# Antibody variants against Roseateles thioredoxin

The target, thioredoxin from Roseateles: MSTAPLIVCLCAAWCRTCDGYRATFDAVAQQFPDWRFVWVDIEEQSALVDDYEVETFPCLLAGQGTALQFAGPVTPHAPTLTRLLASLGGNPSAAVKDAAAQQLWQRLRPASD

The starting antibody Fv: VH: QVQLQQSGPELVKPGASVKISCKASGYTFTYFFISWVKQRPGEGPEWIGRIDPSDGDTSSTGKFKDKATLTADKSSNTAYIHLSSLTSEDSAVYFCARILPTRGLPYWGQGTTLTVSS VL: DIQMTQSPASLSASVGEAVTITCRLSENGTNWLAWYQQKQGKSPQLLVYRASKLAEGVPSRFSGSGSGTQFSLKINSLQPEDFGTYYCQHYRKGRFTFGGGTKLEIK

Predicted structure:
């Protein structure tokens, strides 16, 4: 049984760019109703983030089921996000291979439902 | 290779102002926060504040709110700290450091020695 | 603001010995705590982050532990290059607070 595709944004409450991006993220979610959009504060949910290293904000993870298809920082603009989502929905790339990202993805899947 | 190159030592009189620079290279300057840290001789480091170079947003401790002004110049990849109304208590080494949210401060400038002497 | 107390303030030890440095916080810091080493005249260097994770290139003789209000840095089998000053640092909510330091002298 397949699950809906999931995109997760990693941010922190003290980051002003994250405050602005929250609105962008929620607005784009309206355009992609088949996707689940989840917002994670890395300090409030630090056990969830664990050993995944966030170097800058915003940072996205996106995939479906066990397949993590994108992990990394993005520019905080709506077109960047919409192009990413359209690309993943139309012609999914190979799974992300980073071990810490894969482990985070496994933790995100059940908790984000 | 991430590098933060700070301006040279400063010797100034009480009451003056000074501007210390921190030039970044080896990464995209606007993507990462810059922190400033004060360390007096024989004492531990003391965090002053941070700046987001992308939009100029800053946050400082109350102790430094009226002492230090943090700025960044995107065209030169340089962060600045401006210290005003200097006293002997401001004599210290000042460091810039790049923040990584999950790691803290893995990259530091070499430090700038400020001496305030009458 | 969070208060941080390091102990001991200084210690002397011989090459090959093990030492432990502690850091106590006035309130729960969770696991957002780092340890730095500073050589005289140099900038601090990150050793440990998230309480227990070693920074890149840090020898495995260093280890961090603890959570909440009590944290430790242990150095097994001291080497001559380990002489210097060690600082704990809490780094949550975009703010950074350092401990007062522990000076380690090698006999």
């Amino acid at each position: 049984m397949s699950t809906a595709p999931l995109i997760v944004c990693l941010c922190a409450a003290w980051c002003r760019t994250c405050d602005g991006y929250r609105a962008t993220f929620d607005a784009v979610a309206q355009q992609f109703p088949d996707w689940r959009f989840v917002w994670v504060d890395i300090e409030e949910q630090s056990a969830l983030v664990d050993d995944y290293e966030v170097e800058t904000f915003p940072c996205l993870l996106a995939g479906q089921g066990t397949a993590l298809q994108f992990a990394g920082p993005v520019t905080p603009h709506a077109p960047t996000l919409t192009r990413l989502l359209a690309s993943l929905g139309g012609n999914p790339s190979a799974a992300v291979k980073d071990a810490a990202a894969q482990q985070l993805w496994q933790r995100l899947r059940p908790a984000s439902d | 290779q991430v590098q933060l190159q700070q301006s040279g030592p400063e010797l100034v009189k009480p009451g003056a102002s000074v501007k210390i620079s921190c030039k970044a290279s080896g990464y995209t300057f606007t993507y990462f926060f810059i922190s400033w840290v004060k360390q007096r001789p024989g004492e531990g480091p003391e965090w002053i504040g941070r700046i987001d170079p992308s939009d100029g947003d800053t946050s400082s401790t109350g102790k430094f709110k009226d002492k230090a002004t943090l700025t960044a110049d995107k065209s030169s990849n340089t962060a600045y700290i401006h210290l005003s109304s200097l006293t002997s208590e401001d004599s210290a080494v000042y460091f810039c450091a790049r923040i990584l949210p999950t790691r803290g401060l893995p990259y530091w400038g070499q430090g700038t020695t400020l001496t305030v002497s009458s | 603001d969070i208060q941080m107390t390091q102990s001991p303030a200084s210690l002397s030890a011989s090459v090959g010995e093990a030492v432990t440095i502690t850091c106590r916080l006035s309130e729960n810091g969770t696991n957002w705590l780092a340890w730095y080493q500073q050589k005289q005249g140099k900038s601090p260097q990150l050793l440990v982050y998230r309480a227990s994770k070693l920074a890149e290139g840090v020898p495995s003789r260093f280890s961090g532990s603890g959570s909440g209000t009590q944290f430790s840095l242990k150095i097994n089998s001291l080497q001559p290059e380990d002489f210097g000053t060690y600082y704990c640092q809490h780094y949550r909510k975009g703010r950074f607070t350092f401990g007062g330091g522990t000076k380690l002298e090698i006999k």

HC and LC denote the antibody's heavy and light chains, each numbered sequentially. The site consists mostly of target loops. HC CDR-H1 and CDR-H2 meet target Trp14 to Arg16, CDR-H1 and CDR-H3 lie along target Glu53 to Phe57, and the LC faces an acidic patch including target Glu43, Glu44 and Asp50.

All structures and binding effects here are computed, not measured, and may be mistaken. Each variant is compared with its parent, the best design so far.

## Variant 1

Problem: HC Asp52 (CDR-H2) grazes target Thr17, and LC Gly94 (CDR-L3) grazes target Trp14 and Glu43. What do HC Asp52Glu and LC Gly94Arg do?

Solution: Predicted affinity decreases sharply, so the starting design remains the parent. HC Glu52 hydrogen-bonds to target Thr17 and the Arg16 backbone, while LC Arg94 rests against target Trp14. These added contacts do not explain the loss.

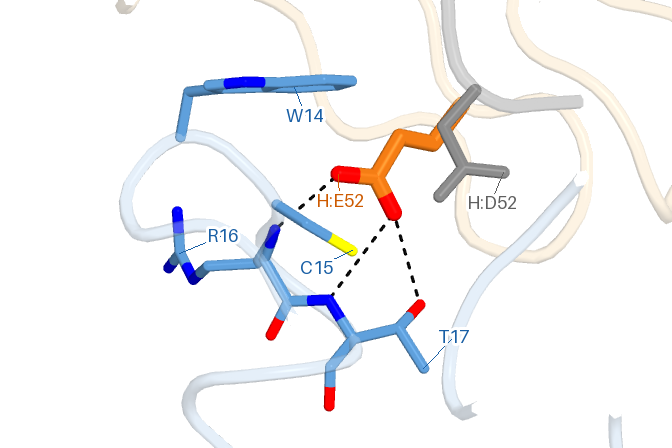
HC Asp52Glu near target Trp14 to Thr17, with the old side chain gray, the new one orange and target residues blue. Dashes in these pictures mark polar contacts in a single prediction; the text counts only contacts that most of the models share.

## Variant 2

Problem: HC Leu100 (CDR-H3) lies against target Glu55. How does HC Leu100Val fare?

Solution: This variant is expected to be a stronger binder and becomes the parent. HC Val100 keeps the contact, HC Arg98 gains a salt bridge to target Glu55, and HC Asp52 hydrogen-bonds to target Thr17. The shorter side chain may leave room for the charge pair.

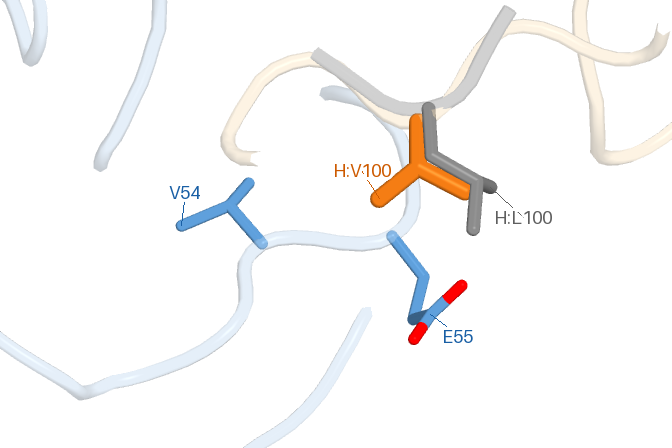
HC Leu100Val beside target Val54 and Glu55.

## Variant 3

Problem: LC Lys53 (CDR-L2) forms a salt bridge with target Asp50 and touches Asp51. The LC Lys93 backbone (CDR-L3) hydrogen-bonds to target Glu43. What follows from LC Lys53His and Lys93Val?

Solution: Predicted binding is weaker, and the parent stays. LC Val93 keeps the backbone bond, but LC His53 hardly reaches the aspartates. Histidine is shorter and mostly neutral, so the lost salt bridge is a plausible cause.

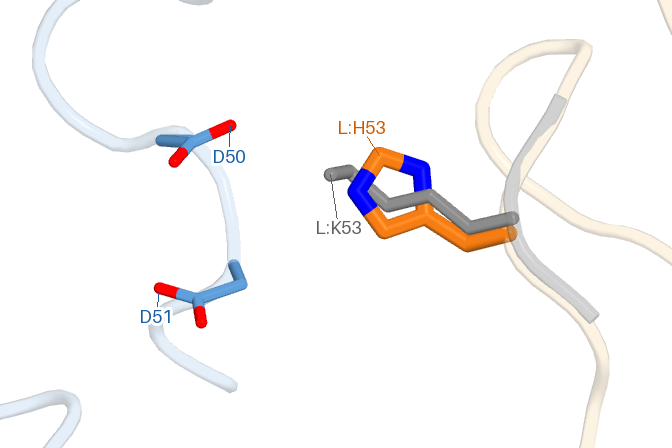
LC Lys53His near target Asp50 and Asp51.

## Variant 4

Problem: HC Asp55 (CDR-H2) only brushes target Thr17, as HC Ile99 (CDR-H3) does target Glu55. What is the effect of HC Asp55Glu and Ile99Thr?

Solution: The pair is expected to reduce affinity and is dropped. HC Glu55 has no lasting contact, HC Thr99 stays marginal, and HC Arg50 loses its hydrogen bond to the target Trp14 backbone. The cause may be indirect, such as altered loop support.

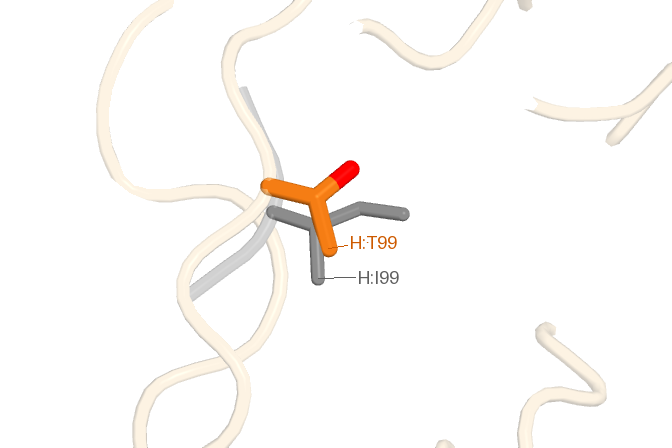
HC Ile99Thr, with no target residue close enough to be drawn.

## Variant 5

Problem: HC Arg50 (CDR-H2) and Thr102 (CDR-H3) touch target Trp14 and Val54, respectively, each hydrogen-bonding to its partner's backbone. How do HC Arg50Ile and Thr102Leu fare?

Solution: They are predicted to be highly damaging and are discarded. HC Ile50 still touches target Trp14, and HC Leu102 shifts to target Ile42 and Val49. Both hydrogen bonds vanish, as does the HC Arg98 salt bridge. Hydrophobic contact probably cannot replace this polar network.

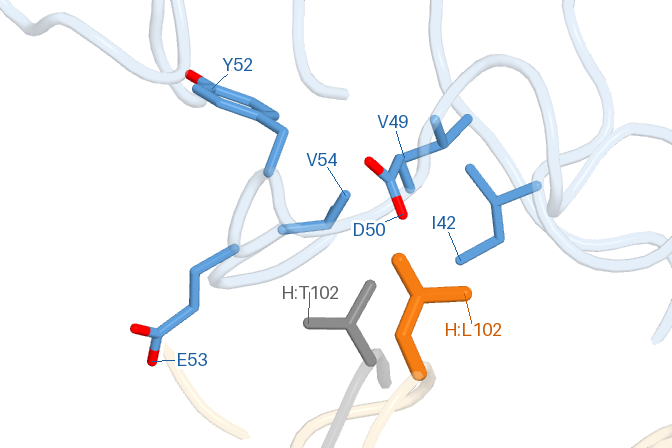
HC Thr102Leu among target Ile42, Val49, Asp50 and Tyr52 to Val54.

## Variant 6

Problem: The HC Tyr31 backbone (CDR-H1) hydrogen-bonds to target Thr56, and HC Pro101 (CDR-H3) lies against target Glu55 to Phe57. What do HC Tyr31Met and Pro101Val do?

Solution: Predicted affinity increases, and both mutations enter the parent. HC Met31 keeps its bond and reaches target Pro73. HC Val101 adds contact with target Trp14 and Val54 and pairs backbone to backbone with Val54 and Glu55, while HC Thr102 also pairs with target Val54. Valine has the backbone NH that proline lacks, which may favor this pairing, although either mutation could supply the gain. It comes despite HC Arg50 losing its hydrogen bond.

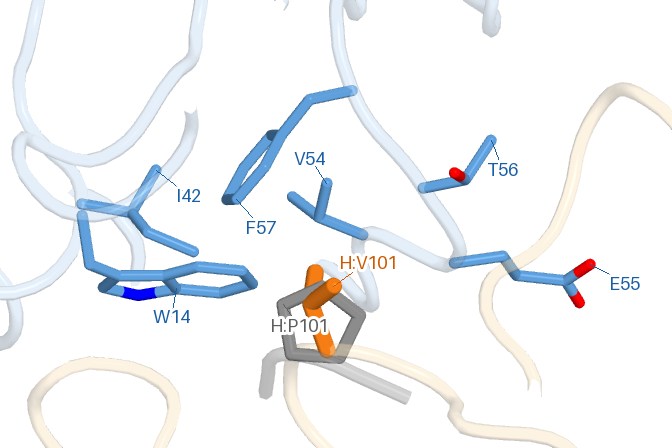
HC Pro101Val among target Trp14, Ile42 and Val54 to Phe57.

## Variant 7

Problem: The HC Thr102 hydroxyl hydrogen-bonds to the target Val54 backbone, and that of LC framework Tyr49 to target Glu53. What happens with HC Thr102Ile and LC Tyr49Phe?

Solution: A much weaker binder is expected, so the parent stands. HC Ile102 keeps its backbone pairing but cannot make the side-chain bond, and LC Phe49 loses touch with the target. HC Val101 also loses its backbone bond to target Val54. One or both hydroxyls probably help hold this loop.

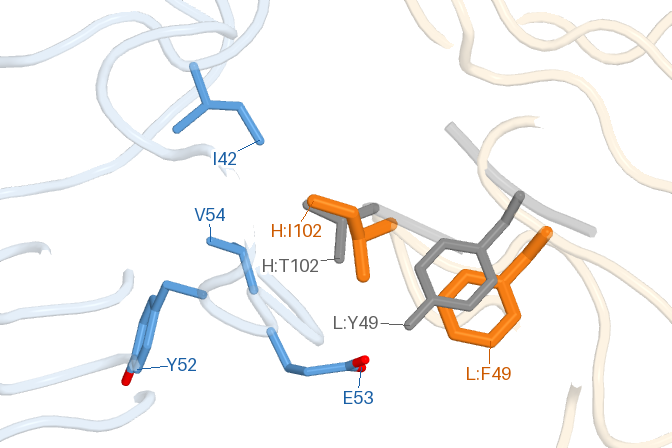
HC Thr102Ile and LC Tyr49Phe near target Ile42 and Tyr52 to Val54.

## Variant 8

Problem: HC Ile99 grazes target Glu55. LC Arg92 (CDR-L3) touches target Glu43 and forms a salt bridge with Glu44. How do HC Ile99Tyr and LC Arg92Tyr fare?

Solution: Predicted binding is weaker, and neither is kept. LC Tyr92 disengages, though LC Tyr91 gains hydrogen bonds to target Trp14 and Glu43. HC Tyr99 meets target Trp14 while HC Val101 loses it, suggesting that the bulky ring may disturb CDR-H3.

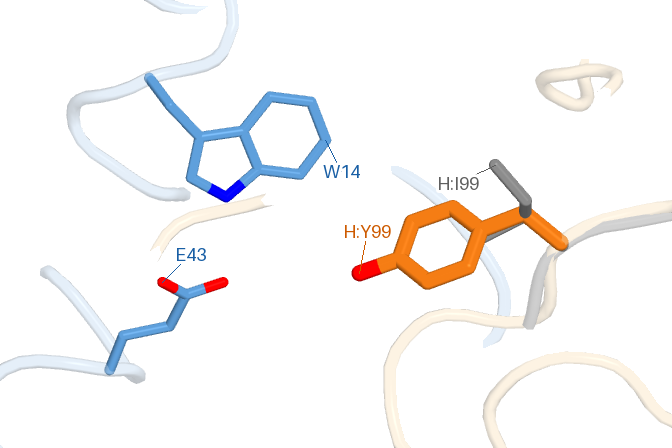
HC Ile99Tyr near target Trp14 and Glu43.

## Variant 9

Problem: HC Asp52 hydrogen-bonds to target Thr17, and HC Arg103 (CDR-H3) forms a salt bridge with target Glu53. What follows from HC Asp52Met and Arg103Lys?

Solution: The pair is expected to enhance affinity and is carried forward. HC Lys103 preserves the salt bridge. HC Met52 makes only glancing contacts, HC Asp55 takes over the bond to target Thr17, and HC Met31 reaches target Thr75. Shedding a negative charge near an acidic target may help, but the mutations' shares are unknown.

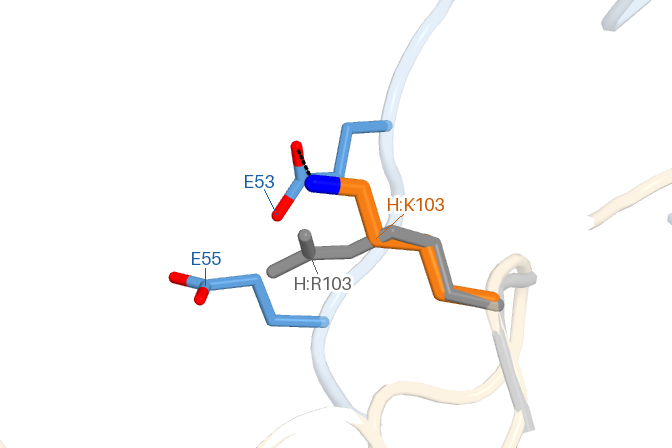
HC Arg103Lys beside target Glu53 and Glu55.

## Variant 10

Problem: In CDR-H1, HC Thr28 has no lasting target contact, and HC Phe32 lies against target Glu55 and Thr56. What do HC Thr28Glu and Phe32Tyr do?

Solution: They are predicted to be tolerated without benefit, so the parent stays. HC Glu28 remains out of contact, and the HC Tyr32 ring keeps the same partners.

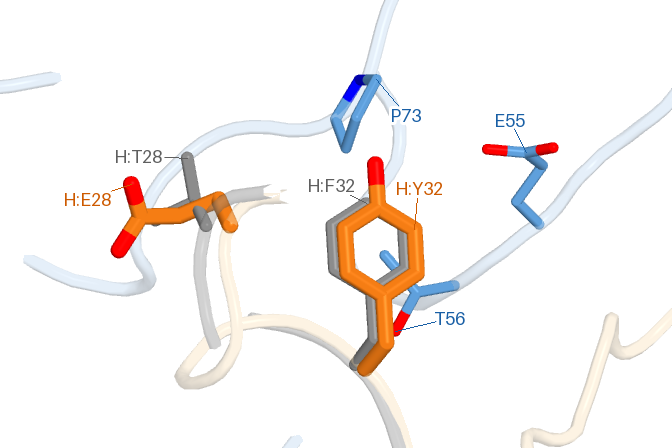
HC Phe32Tyr and Thr28Glu, with target Glu55, Thr56 and Pro73.

## Variant 11

Problem: HC Val101 nestles against target Trp14 and Val54 to Phe57, while LC Gly94 grazes target Trp14 and Glu43. How do HC Val101Met and LC Gly94Met fare?

Solution: Predicted affinity decreases, and the variant is set aside. HC Met101 keeps valine's contacts and LC Met94 meets target Trp14, but CDR-H2 loses contacts with target Arg16 and Thr17. Extra bulk around the tryptophan may shift the fit.

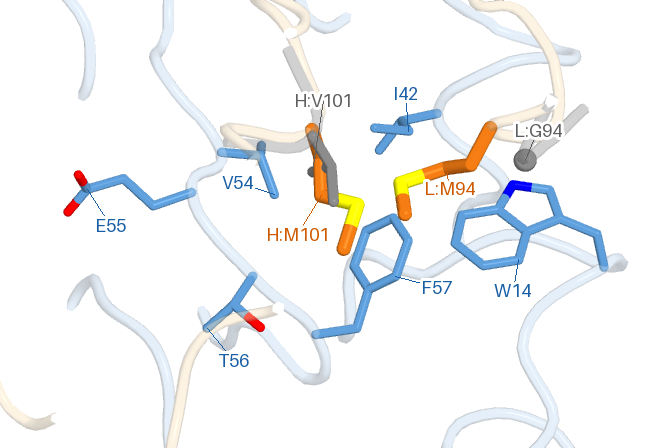
HC Val101Met and LC Gly94Met among target Trp14, Ile42 and Val54 to Phe57.

## Variant 12

Problem: HC Phe32 touches target Glu55 and Thr56. LC Arg92 hydrogen-bonds to the target Glu43 backbone and forms a salt bridge with Glu44. What is the effect of HC Phe32Tyr and LC Arg92Trp?

Solution: Predicted binding is about the same, leaving the parent in place. HC Tyr32 keeps its partners, though HC Val101 loses some. LC Trp92 disengages, while LC Tyr91 gains bonds to target Trp14 and Glu43, perhaps compensating.

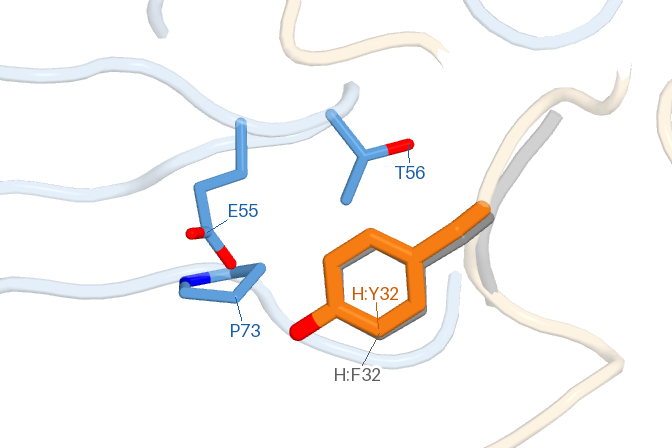
HC Phe32Tyr near target Glu55, Thr56 and Pro73.

## Variant 13

Problem: HC Phe32 rests on target Glu55 and Thr56, and LC Asn31 (CDR-L1) brushes target Ser46. What happens with HC Phe32Tyr and LC Asn31Thr?

Solution: Little change in affinity is expected, and the parent is retained. Both new residues mirror the old contacts, with LC Thr31 probably too peripheral to matter.

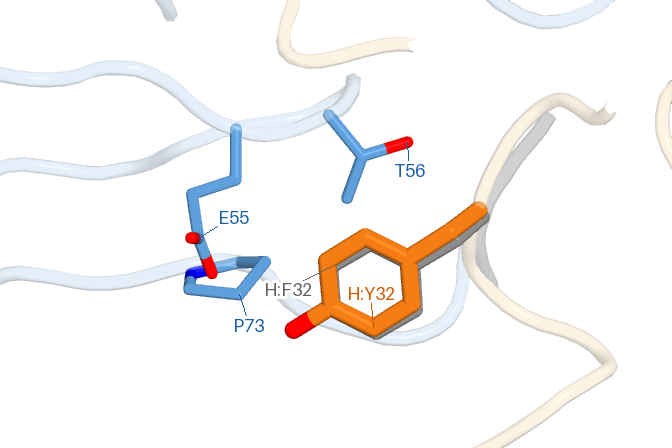
HC Phe32Tyr beside target Glu55, Thr56 and Pro73.

## Variant 14

Problem: LC Gly29 (CDR-L1) makes no lasting target contact, while LC Arg92 engages target Glu43 and Glu44. How do LC Gly29Val and Arg92Trp fare?

Solution: Predicted affinity holds roughly steady, so neither is adopted. LC Val29 stays clear, LC Trp92 lies against target Glu43, and LC Trp32 gains a hydrogen bond to target Ser46. The salt bridge to target Glu44 again appears dispensable.

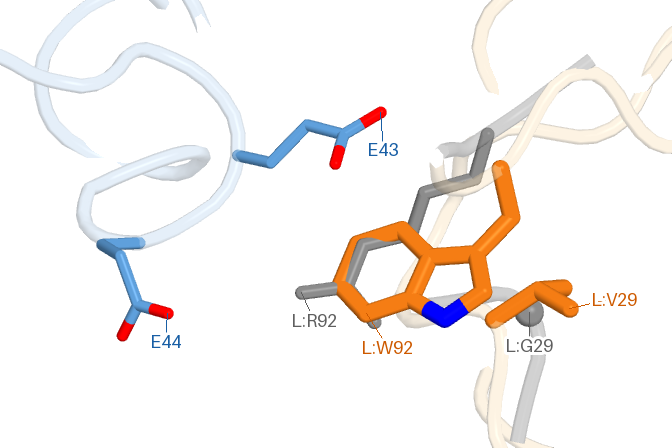
LC Arg92Trp and Gly29Val, with target Glu43 and Glu44.

## Variant 15

Problem: HC Arg98 (CDR-H3) forms a salt bridge with target Glu55, and LC Gly94 skims target Trp14 and Glu43. What do HC Arg98Ser and LC Gly94Ser do?

Solution: The pair is predicted to be damaging and is dropped. HC Ser98 loses target contact, and LC Ser94 meets target Trp14. The missing salt bridge is a likely cause, though every variant replacing LC Gly94 also fares worse.

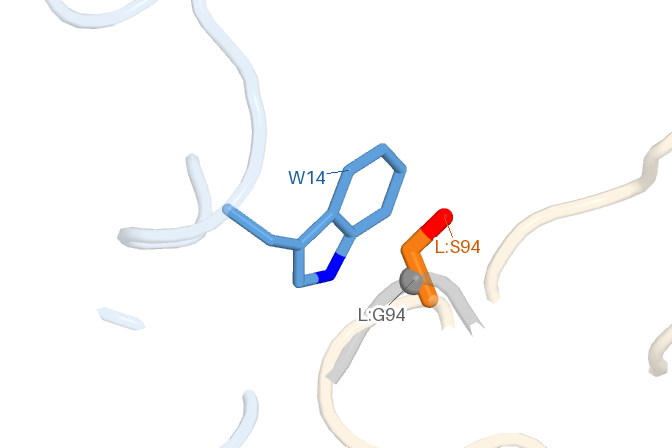
LC Gly94Ser beside target Trp14.

## Variant 16

Problem: LC Lys93 hydrogen-bonds to target Glu43 through its backbone. What follows from LC Lys93Leu?

Solution: The mutation is predicted to be tolerated, with no gain to displace the parent. LC Leu93 keeps the bond, which needs no particular side chain. This points toward LC Lys53His as the costly mutation in variant 3.

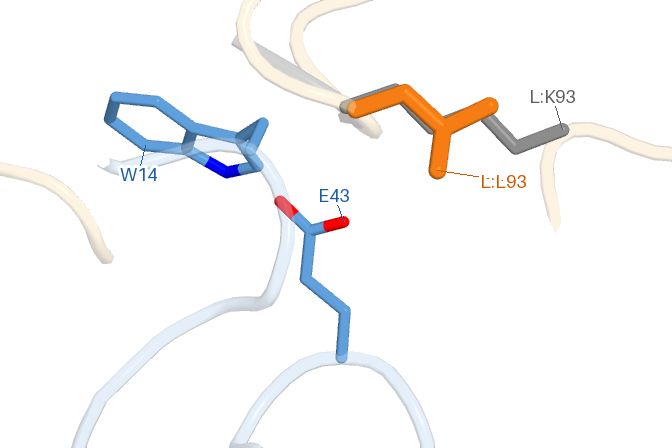
LC Lys93Leu near target Trp14 and Glu43.

## Variant 17

Problem: HC Asp55 hydrogen-bonds to target Thr17, and LC Trp32 (CDR-L1) covers target Ile42, Glu43 and Ser46. How do HC Asp55Asn and LC Trp32Tyr fare?

Solution: An equally strong binder is expected, more or less, and the parent stays. HC Asn55 keeps the bond, so charge seems unnecessary there. The smaller LC Tyr32 ring retains only target Glu43.

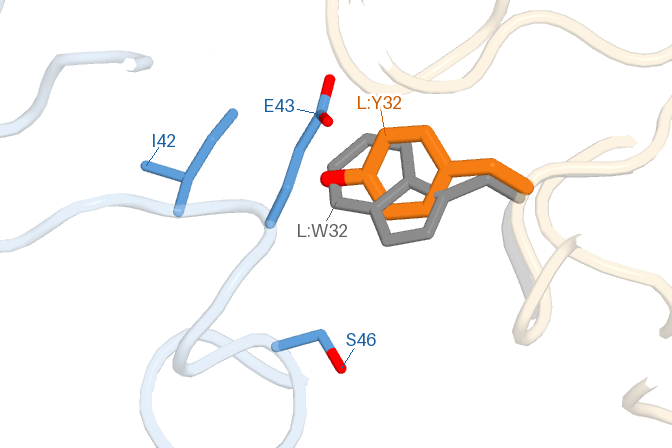
LC Trp32Tyr near target Ile42, Glu43 and Ser46.

## Variant 18

Problem: HC Phe32 lies against target Glu55 and Thr56. What does HC Phe32Tyr do alone?

Solution: Predicted binding is essentially unchanged, and the parent is kept. The ring holds its contacts, and the hydroxyl finds no target partner. HC Met31 loses target Thr75, as in several other neutral variants, so that contact seems minor.

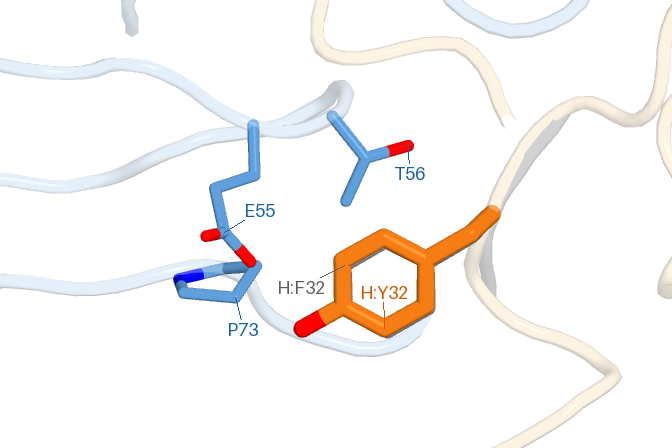
HC Phe32Tyr with target Glu55, Thr56 and Pro73.

## The resulting design

The best design is variant 9: VH: QVQLQQSGPELVKPGASVKISCKASGYTFTMFFISWVKQRPGEGPEWIGRIMPSDGDTSSTGKFKDKATLTADKSSNTAYIHLSSLTSEDSAVYFCARIVVTKGLPYWGQGTTLTVSS VL: DIQMTQSPASLSASVGEAVTITCRLSENGTNWLAWYQQKQGKSPQLLVYRASKLAEGVPSRFSGSGSGTQFSLKINSLQPEDFGTYYCQHYRKGRFTFGGGTKLEIK

It carries HC Tyr31Met, Asp52Met, Leu100Val, Pro101Val and Arg103Lys. It is expected to be a much stronger binder than the start, and its interface is modelled with confidence.

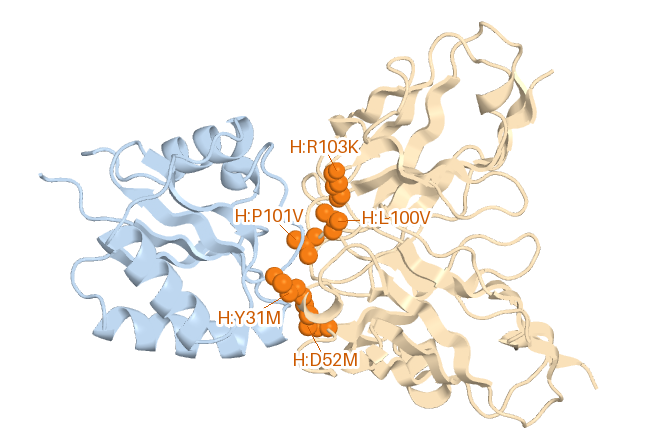
The final complex, with the target pale blue, the antibody pale orange and mutated side chains as orange spheres.

## What this target wants

The predictions favor a CDR-H3 that pairs backbone to backbone with target Val54 and Glu55, with compact valines at HC 100 and 101 and a threonine hydroxyl at HC 102. They also favor positive side chains at HC 98, HC 103 and LC 53, facing target Glu55, Glu53 and Asp50. Aromatic rings suit HC 32 and LC 32, and methionines fit HC 31 and 52. LC 92 and 93 are more permissive.

The predictions discourage hydrophobic replacements for HC Thr102, substitutions at HC Ile99 or LC Gly94, and removal of the charge at HC 98 or LC 53. Changes to HC Arg50 and LC Tyr49 also warrant caution. All these warnings come from paired mutations, so blame for any single position remains an inference.